Q: What surface of the target does this nanobody cover?

A: A mostly helical, highly charged patch, edged by proline-containing loops, on the probable 3',5'-cyclic phosphodiesterase pde-3 of Caenorhabditis elegans. All structures and changes in binding here come from computation, not measurement.

Q: The target sequence is: RYDTRELDTDPDLAETAVWSFPIFQMSRKHPQTILSRLTYNIFQQAELFRIFKVSPIKFFNFFHALEKGYWEIPYHNRIHAADVLHGCYYLSAHPVRSTFLTPKTPDSVLTPPHPHHQHSSIMSQLSTLELMALFTAAAMHDYDHPGRTNAFLVQVEDKKAILYNDRSVLENHHAAESWKLLNKPENHFIENLDPAEMKRFRYLVLEYILATDLKQHFEIIMTFTERLTEIDVQVETDRLLIGKLLIKMADINSPTKPYGLHRQWTDRICEEFYEQGDDERRRGLPITPYMDRGDAQVAKLQDSFIAHVVSPLATAMNECGLLPILPGLDTSELIINMEHNHRKWKEQIELE

The starting nanobody, numbered sequentially rather than by an antibody scheme, is: QLQLQESGPGLVKPSETLSLTCTVSGGSIRSFDFYWGWIRQPPGKGLEWIGDIKSSGQTYYNPSLENRVTISVDTSKNQFSLKLSSVTAADTAVYYCAREWMDNSGWPHFDVRGQGTLVTVSS

In silico complex, binder last:
């Protein structure tokens, strides 16, 4: 079904390390395969096939099956999974200015004697197993999402809420179901990991997926902020914390994208919210704030989300130098875009 | 095959409201990927984007027209509509409905378009 020679030379996939990657255009070209195509490209860029001897056949079996298990709903679909995966790749692949990351050292024995200043990428500081776990977790992180919130599932006593005792209901569901899918022999692309690597990989994947529960958002930021002067990339738990920041930033990335991308994500999440509100109305339940299609409050929602959720994380990462700053810019393009989009929403509120 | 067809009066008096309806056939107006837009072409001029709507009812309008424009959707009839109030002779144009996708900057691109309908604003 996939020709790896074609994927290796696809010019559309050549620019995956660009923050404004045109995810919606790509998904229209490849509506059933965007996640598997992007995952293949990223695994190739990080050399994961070679390092872990990953079978391309089992790889595509798994990621295609994973992709098909995402629902045809407005926001929490395969495009969102691909977008989060792309964000993890972008944020990890570029040099960052952080002082606690070890700079790459050129081979000074073989290099002419003139100074070169290089910043390390987060990718160069994580182990290759940790990278594979991060990218795999990003692809898995919303698997089988029904387009309803944890609070809704708890309120209606959904089977998933009962099974997971009301705690991180969706995130546990995503992790459990995607892992069952991975363990099928035809999908088991990690078969060549040794037992210690397998145990570590499973642990990391679970930690990354569970970190996407927004109930954990401020605790993770606070933990990072309190540890900032003590962060040591030689410590496994500190690398895990950095990885959690990456997947979290990627998961809520929309306000940090150019306006056209941000608007499309906003319109999609609003439609999914309104579908929940309709369901609540049909059941005789109180309609959740912002989910009433008859009382749209999009600009107020986005202003609040940026101010209270996205900006705290993005600013914390930017101030310690964990966000890429591309040549010709004074700060991260994520911050530039977020401030631009935030101003547009504030202006819209004034007109309402 | 997805097809769009404009309908409405071809003659509107100054200061009144121009009203057009677009009927979508061969596909559903409910779409996560696409917006449903109105564009117009005044005589001898280029295309002008008027605005768009998602099947959820969310709208975005050209700032130069937003005071006078209302776009609405009726998913049960697979239709969307344009109302442009307080028209003048400057609003004489061929009006098209279209399916659109949005680029990274927010610029609309139209991949399926209706045949167009001429609306003349005249006493």
């Amino acid at each position: 079904r996939y020709d790896t020679r074609e994927l290796d030379t696809d010019p559309d996939l050549a620019e995956t390390a660009v923050w404004s990657f045109p995810i919606f255009q790509m998904s229209r070209k490849h509506p059933q395969t965007i996640l598997s195509r992007l995952t293949y490209n990223i695994f190739q860029q990080a050399e994961l096939f070679r390092i872990f001897k990953v079978s391309p056949i089992k790889f595509f079996n798994f990621f295609h099956a994973l992709e098909k298990g995402y629902w045809e709903i407005p926001y929490h679909n395969r495009i969102h999974a691909a977008d989060v995966l792309h964000g993890c790749y972008y944020l990890s692949a570029h040099p960052v200015r952080s002082t606690f990351l070890t700079p790459k050292t050129p081979d000074s024995v073989l290099t002419p004697p003139h100074p070169h200043h290089q910043h390390s990428s987060i990718m160069s500081q994580l182990s290759t197993l940790e990278l594979m776990a991060l990218f795999t977790a990003a692809a898995m992180h919303d698997y089988d999402h029904p387009g309803r919130t944890n609070a809704f599932l708890v309120q209606v006593e959904d089977k998933k809420a009962i099974l997971y005792n009301d705690r991180s209901v969706l995130e546990n569901h995503h992790a459990a179901e995607s892992w069952k899918l991975l363990n099928k022999p035809e999908n088991h692309f990690i078969e060549n990991l040794d037992p210690a690597e397998m145990k570590r990989f499973r642990y990391l994947v679970l930690e990354y997926i569970l970190a996407t529960d927004l109930k954990q958002h401020f605790e993770i930021i606070m933990t990072f902020t309190e540890r900032l002067t003590e962060i040591d990339v030689q410590v496994e738990t500190d690398r895990l914390l950095i990885g959690k920041l990456l997947i979290k930033m990627a998961d809520i990335n929309s306000p940090t994208k150019p306006y056209g991308l941000h608007r499309q994500w906003t319109d999609r999440i609003c439609e999914e919210f309104y579908e929940q509100g309709d369901d609540e109305r049909r059941r005789g339940l109180p309609i959740t704030p912002y989910m009433d299609r008859g009382d749209a409050q999009v600009a107020k929602l986005q202003d609040s989300f940026i101010a209270h959720v996205v900006s705290p994380l993005a600013t914390a990462m930017n101030e310690c130098g964990l966000l890429p700053i591309l040549p010709g810019l004074d700060t991260s393009e994520l911050i530039i875009n977020m401030e631009h989009n935030h101003r547009k929403w504030k202006e819209q509120i004034e007109l309402e | 095959q997805l097809q769009l067809q404009e309908s409405g009066p071809g003659l509107v008096k100054p200061s009144e409201t121009l009203s057009l309806t677009c009927t979508v056939s061969g596909g559903s107006i409910r779409s996560f990927d696409f917006y449903w837009g109105w564009i117009r072409q005044p005589p001898g001029k280029g295309l002008e984007w008027i605005g768009d709507i998602k099947s959820s009812g969310q709208t975005y309008y050209n700032p130069s027209l937003e005071n006078r424009v209302t776009i609405s959707v009726d998913t049960s009839k697979n239709q969307f509509s344009l109302k442009l109030s307080s028209v003048t002779a400057a609003d004489t144009a061929v009006y098209y409905c279209a399916r659109e996708w949005m680029d990274n900057s927010g610029w609309p691109h139209f991949d399926v378009r209706g045949q167009g309908t001429l609306v003349t604003v005249s006493s």

The first round is Trp101Tyr, in the binder's CDR3, where the tryptophan lies against target Gln25 and Arg28. How does it fare?

A: It ranks lower than the start, which remains the working design. Tyrosine still touches Arg28 but not Gln25, probably because its smaller ring cannot span both. Contacts also shift elsewhere, and binder Phe32 loses its backbone hydrogen bond to target Arg268.

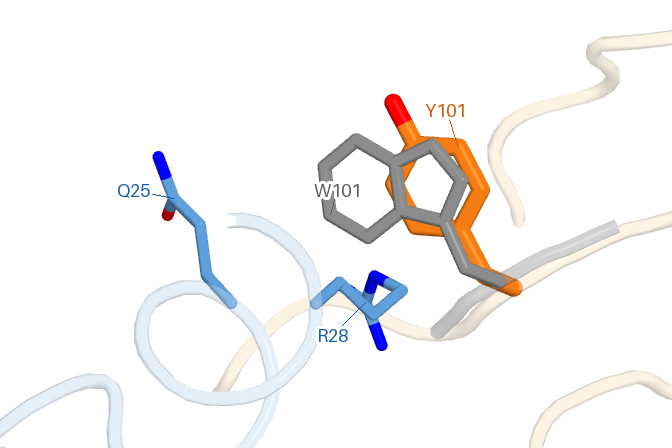
Trp101Tyr, with the old side chain in gray, the new one in orange, and target Gln25 and Arg28 in blue. These views use one predicted model apiece and draw its polar contacts as dashes; the text follows the consensus of the predictions, so the two can differ.

Q: Next door, binder Met102 rests on target Arg263 and Gln264, with a backbone hydrogen bond to the latter. What about Met102Ile?

A: The mutation is predicted to be beneficial and enters the working design. Isoleucine keeps the same contacts, and binder Tyr60 now touches target Asp267. A branched, less flexible side chain may fill this space while giving up less freedom of movement.

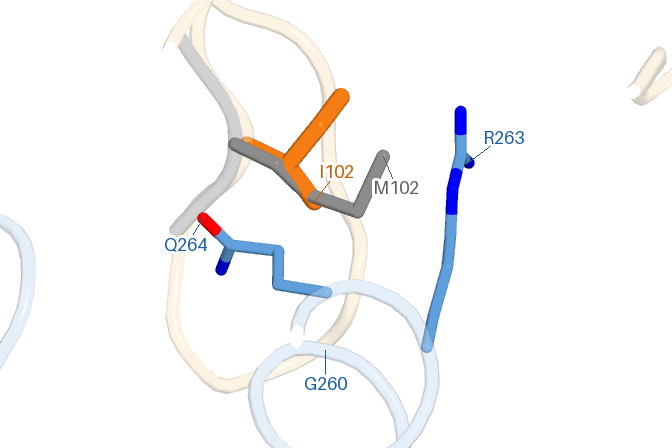
Met102Ile beside target Gly260, Arg263 and Gln264.

Q: Asn104, also in CDR3, hydrogen-bonds to the backbone of target Ser20, touches Pro22 and Leu261, and pairs backbone to backbone with Gly260. What does Asn104Met do?

A: It ranks far lower, and the binder can no longer be placed reliably. That leaves no contacts to interpret, though a long, flexible side chain may fit poorly between these target loops.

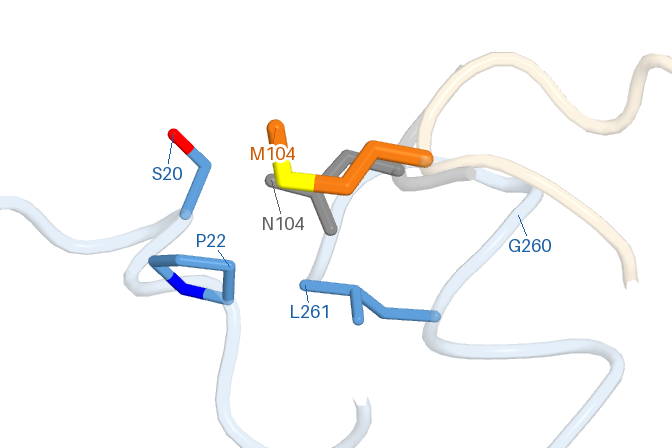
Asn104Met with target Ser20, Pro22, Gly260 and Leu261.

Q: And Asn104Thr, replacing the same asparagine between those loops?

A: This outperforms the working design in silico and is carried forward. Threonine retains the contacts with target Pro22, Leu261 and Gly260, so the bond to Ser20 appears dispensable. Its methyl group may suit the nonpolar proline and leucine better than an amide does.

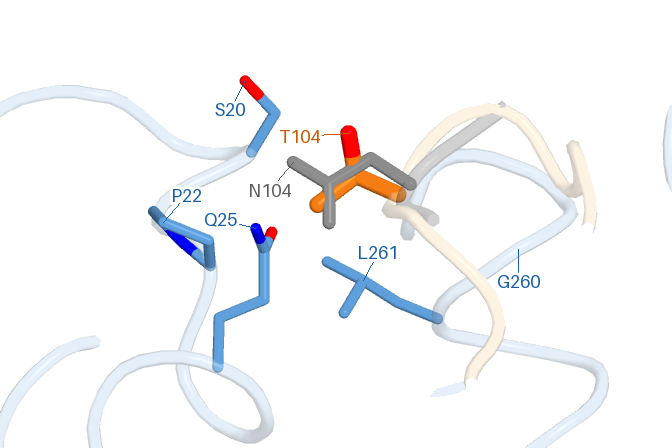
Asn104Thr among target Ser20, Pro22, Gln25, Gly260 and Leu261.

Q: In CDR2, Ser55 only grazes target Glu271. How does Ser55Phe compare?

A: It is predicted to be neutral, so serine stays. The ring lies against Glu271, and binder Asp33 reaches target Arg28. However, binder Phe32 loses touch with target Glu72 and Glu271, as does binder Lys54 with target Asp267. The gains and losses plausibly cancel.

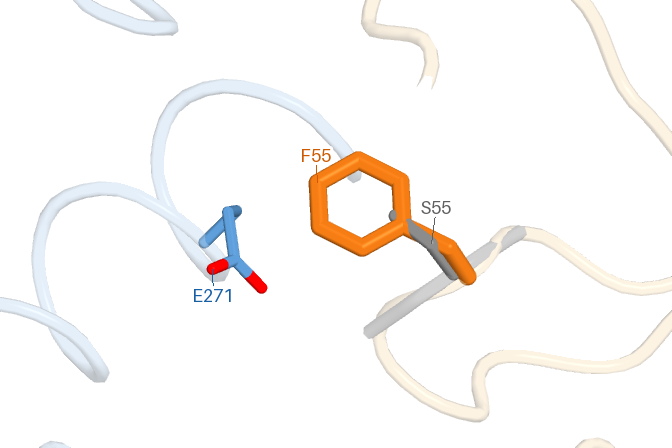
Ser55Phe next to target Glu271.

Q: Phe32, in CDR1, covers target Glu72, Ile73, Pro74 and Glu271, and its backbone bonds to Arg268. What happens with Phe32Thr?

A: It underperforms by a wide margin in silico, with no dependable model of the complex. Threonine is probably too small and polar to replace a ring spread over the target's isoleucine and proline.

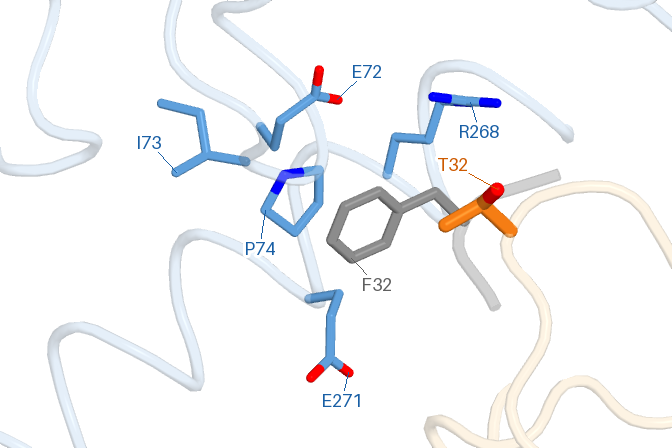
Phe32Thr with target Glu72, Ile73, Pro74, Arg268 and Glu271.

Q: Binder Ile102 sits against target Arg263 and Gln264. What is the prediction for Ile102Asn?

A: Strongly deleterious, and the binder's position becomes uncertain. Methionine and isoleucine are both accommodated here, which suggests that the carbon stretches of those polar target side chains need a nonpolar partner. An amide could be buried without making up for the water it sheds.

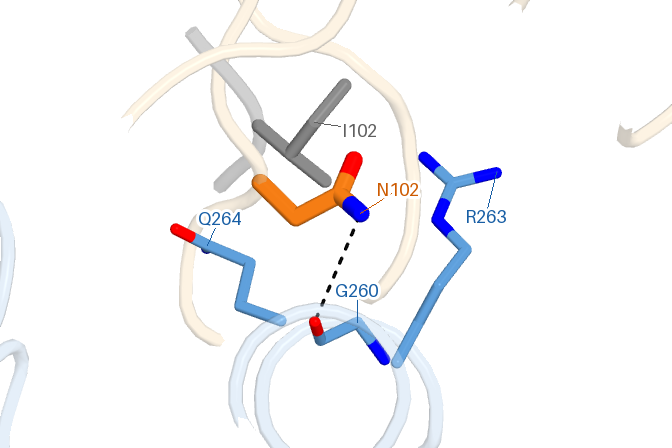
Ile102Asn beside target Gly260, Arg263 and Gln264.

Q: Asp52, in CDR2, forms a salt bridge with target Arg263. Where does Asp52Met rank?

A: Much lower than the working design, without a trustworthy binding arrangement. Methionine is uncharged and longer, so it likely deprives the arginine of its countercharge and may crowd it too.

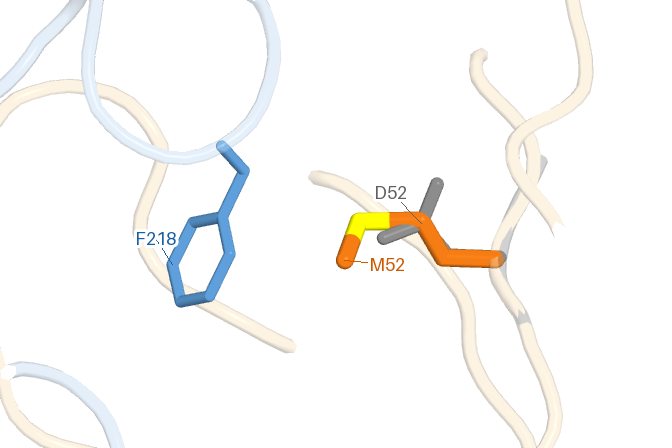
Asp52Met, with the old binder superimposed on the new pose and target Phe218 drawn.

Q: Back to binder Phe32, on the target loop from Glu72 to Pro74 and on Glu271. What about Phe32Ile?

A: It ranks lower, though less drastically than threonine. Isoleucine keeps only target Pro74 and the backbone bond to Arg268, while several other binder contacts rearrange. Nonpolar character seems to do part of the job, with the breadth of the ring supplying the rest.

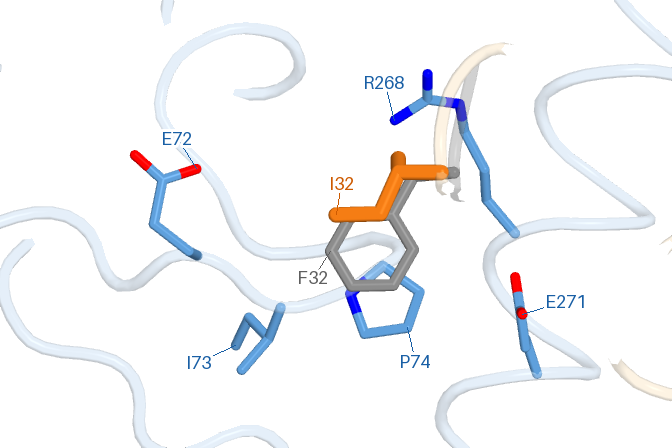
Phe32Ile with target Glu72, Ile73, Pro74, Arg268 and Glu271.

Q: Binder Ser55 still just brushes target Glu271. How does the round with Ser55Tyr go?

A: The variant ranks higher and becomes the working design. Tyrosine leans on Glu271, which loses contact with binder Phe32, and binder Lys54 leaves target Asp267 to form a salt bridge with that glutamate. Since phenylalanine is neutral here, the hydroxyl presumably matters, perhaps by suiting the charged surroundings, although no hydrogen bond from it is modelled.

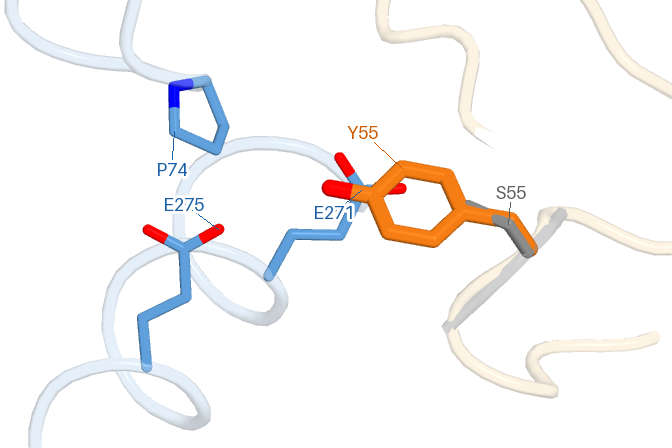
Ser55Tyr near target Pro74, Glu271 and Glu275.

Q: Tyr35, in CDR1, contacts target Arg263, Gln264 and Asp267, and hydrogen-bonds to that aspartate. What does Tyr35Phe do?

A: It is predicted to be highly deleterious, and no convincing complex emerges. Only the hydroxyl is removed, so its bond to Asp267 is probably an anchor. A carboxylate enclosed in an interface is costly when it lacks donors.

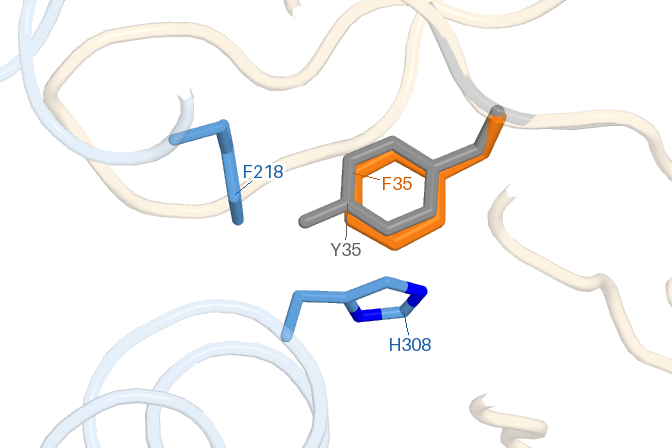
Tyr35Phe, with the old binder overlaid on the new pose and target Phe218 and His308 drawn.

Q: Binder Thr104 touches target Pro22 and Leu261 and shares a backbone bond with Gly260. And Thr104Leu?

A: Leucine underperforms heavily in silico, leaving the binder's placement unresolved. As with methionine, being nonpolar is evidently not enough, and its shape may be awkward between these loops.

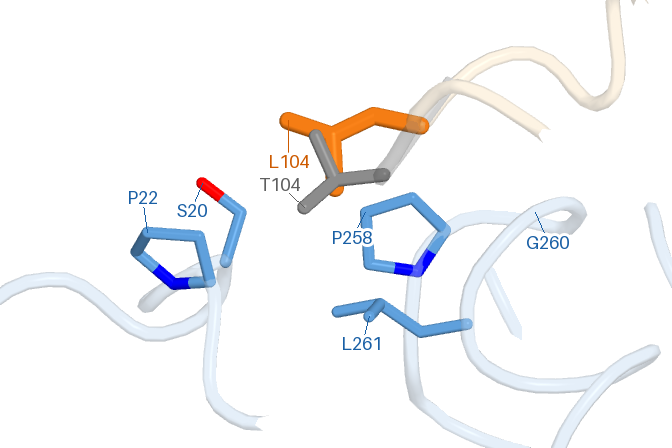
Thr104Leu among target Ser20, Pro22, Pro258, Gly260 and Leu261.

Q: Lys54, in CDR2, now has its salt bridge with target Glu271. What comes of Lys54Tyr?

A: It ranks far higher, and the working design takes it on. The salt bridge disappears, and the tyrosine settles against target Asp267. A rigid ring may cover this helix better than a flexible lysine, and exposed salt bridges are often worth little, but the contacts alone do not explain so large a gain.

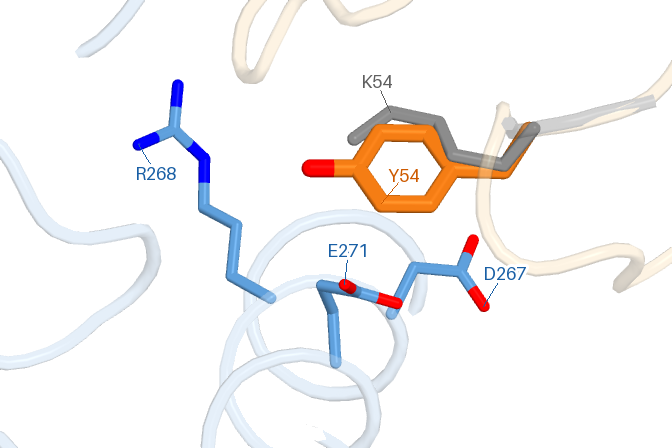
Lys54Tyr alongside target Asp267, Arg268 and Glu271.

Q: Tyr60, also in CDR2, lies on target Arg263 and Asp267 and hydrogen-bonds to the aspartate. How about Tyr60Lys?

A: That mutation is predicted to be deleterious. Lysine keeps Arg263 and bonds to target Tyr259, but it gives up Asp267 and approaches target Lys344. The lost bond and repulsion between like charges may both contribute, as may binder Ile102 no longer packing against target Gln264.

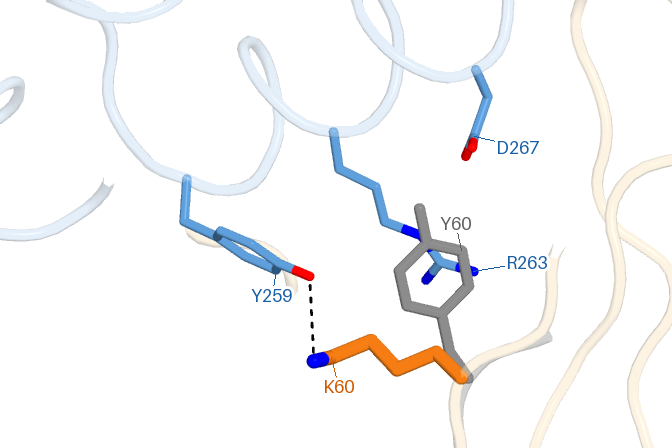
Tyr60Lys with target Tyr259, Arg263 and Asp267.

Q: What about Thr104Phe, at the binder threonine resting on target Pro22 and Leu261?

A: It ranks about level with the working design, so threonine stays. Phenylalanine keeps target Leu261 and the backbone bond with Gly260, trading Pro22 and a backbone bond with Leu261 for contacts with Ser20 and Pro258. The flat ring may find a fit unavailable to leucine or methionine, so size alone cannot explain this position.

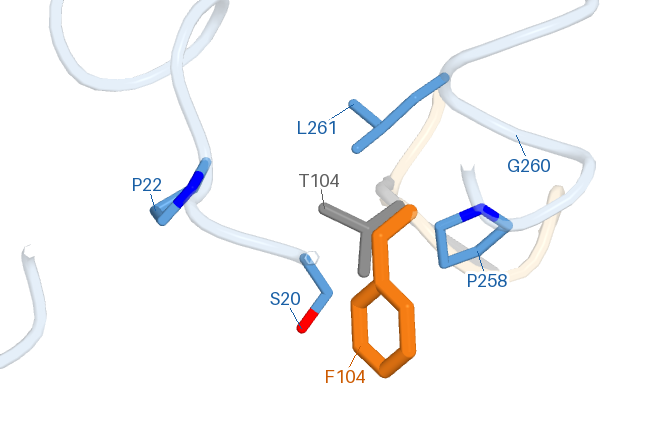
Thr104Phe among target Ser20, Pro22, Pro258, Gly260 and Leu261.

Q: Which design ranks highest overall?

A: The one carrying Lys54Tyr, Ser55Tyr, Met102Ile and Asn104Thr. It far outperforms the start in silico, and its interface is predicted with confidence.

Its sequence is: QLQLQESGPGLVKPSETLSLTCTVSGGSIRSFDFYWGWIRQPPGKGLEWIGDIYYSGQTYYNPSLENRVTISVDTSKNQFSLKLSSVTAADTAVYYCAREWIDTSGWPHFDVRGQGTLVTVSS

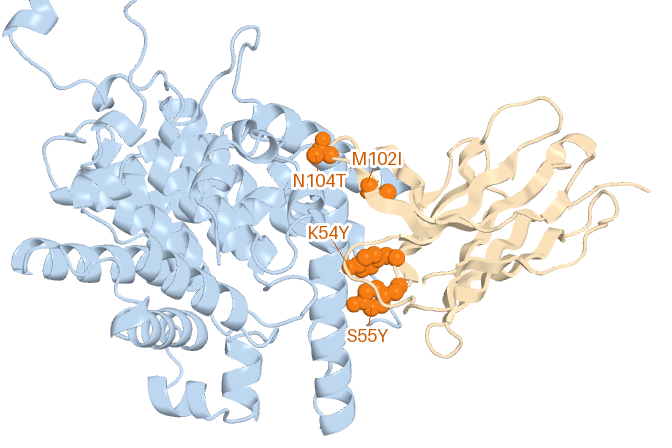
The whole final complex, with the target in pale blue, the binder in pale orange, and side chains that differ from the start as orange spheres.

Q: So what does this target want from a binder?

A: Along the target helix bearing Arg263, Asp267 and Glu271, the predictions favor matched polar partners: binder Asp52 for the arginine, and the hydroxyls of binder Tyr35 and Tyr60 for the aspartate. Around these, they favor tyrosines at binder positions 54 and 55 and a branched, nonpolar isoleucine at 102. They also prefer broad rings, with binder Phe32 over target Ile73 and Pro74, and binder Trp101 across target Gln25 and Arg28. At binder position 104, compact threonine does well and phenylalanine does about equally.

They argue against removing the binder's charge at 52 or its hydroxyl at 35, shrinking the side chains at 32 or 101, and placing asparagine at 102, lysine at 60, or leucine or methionine at 104.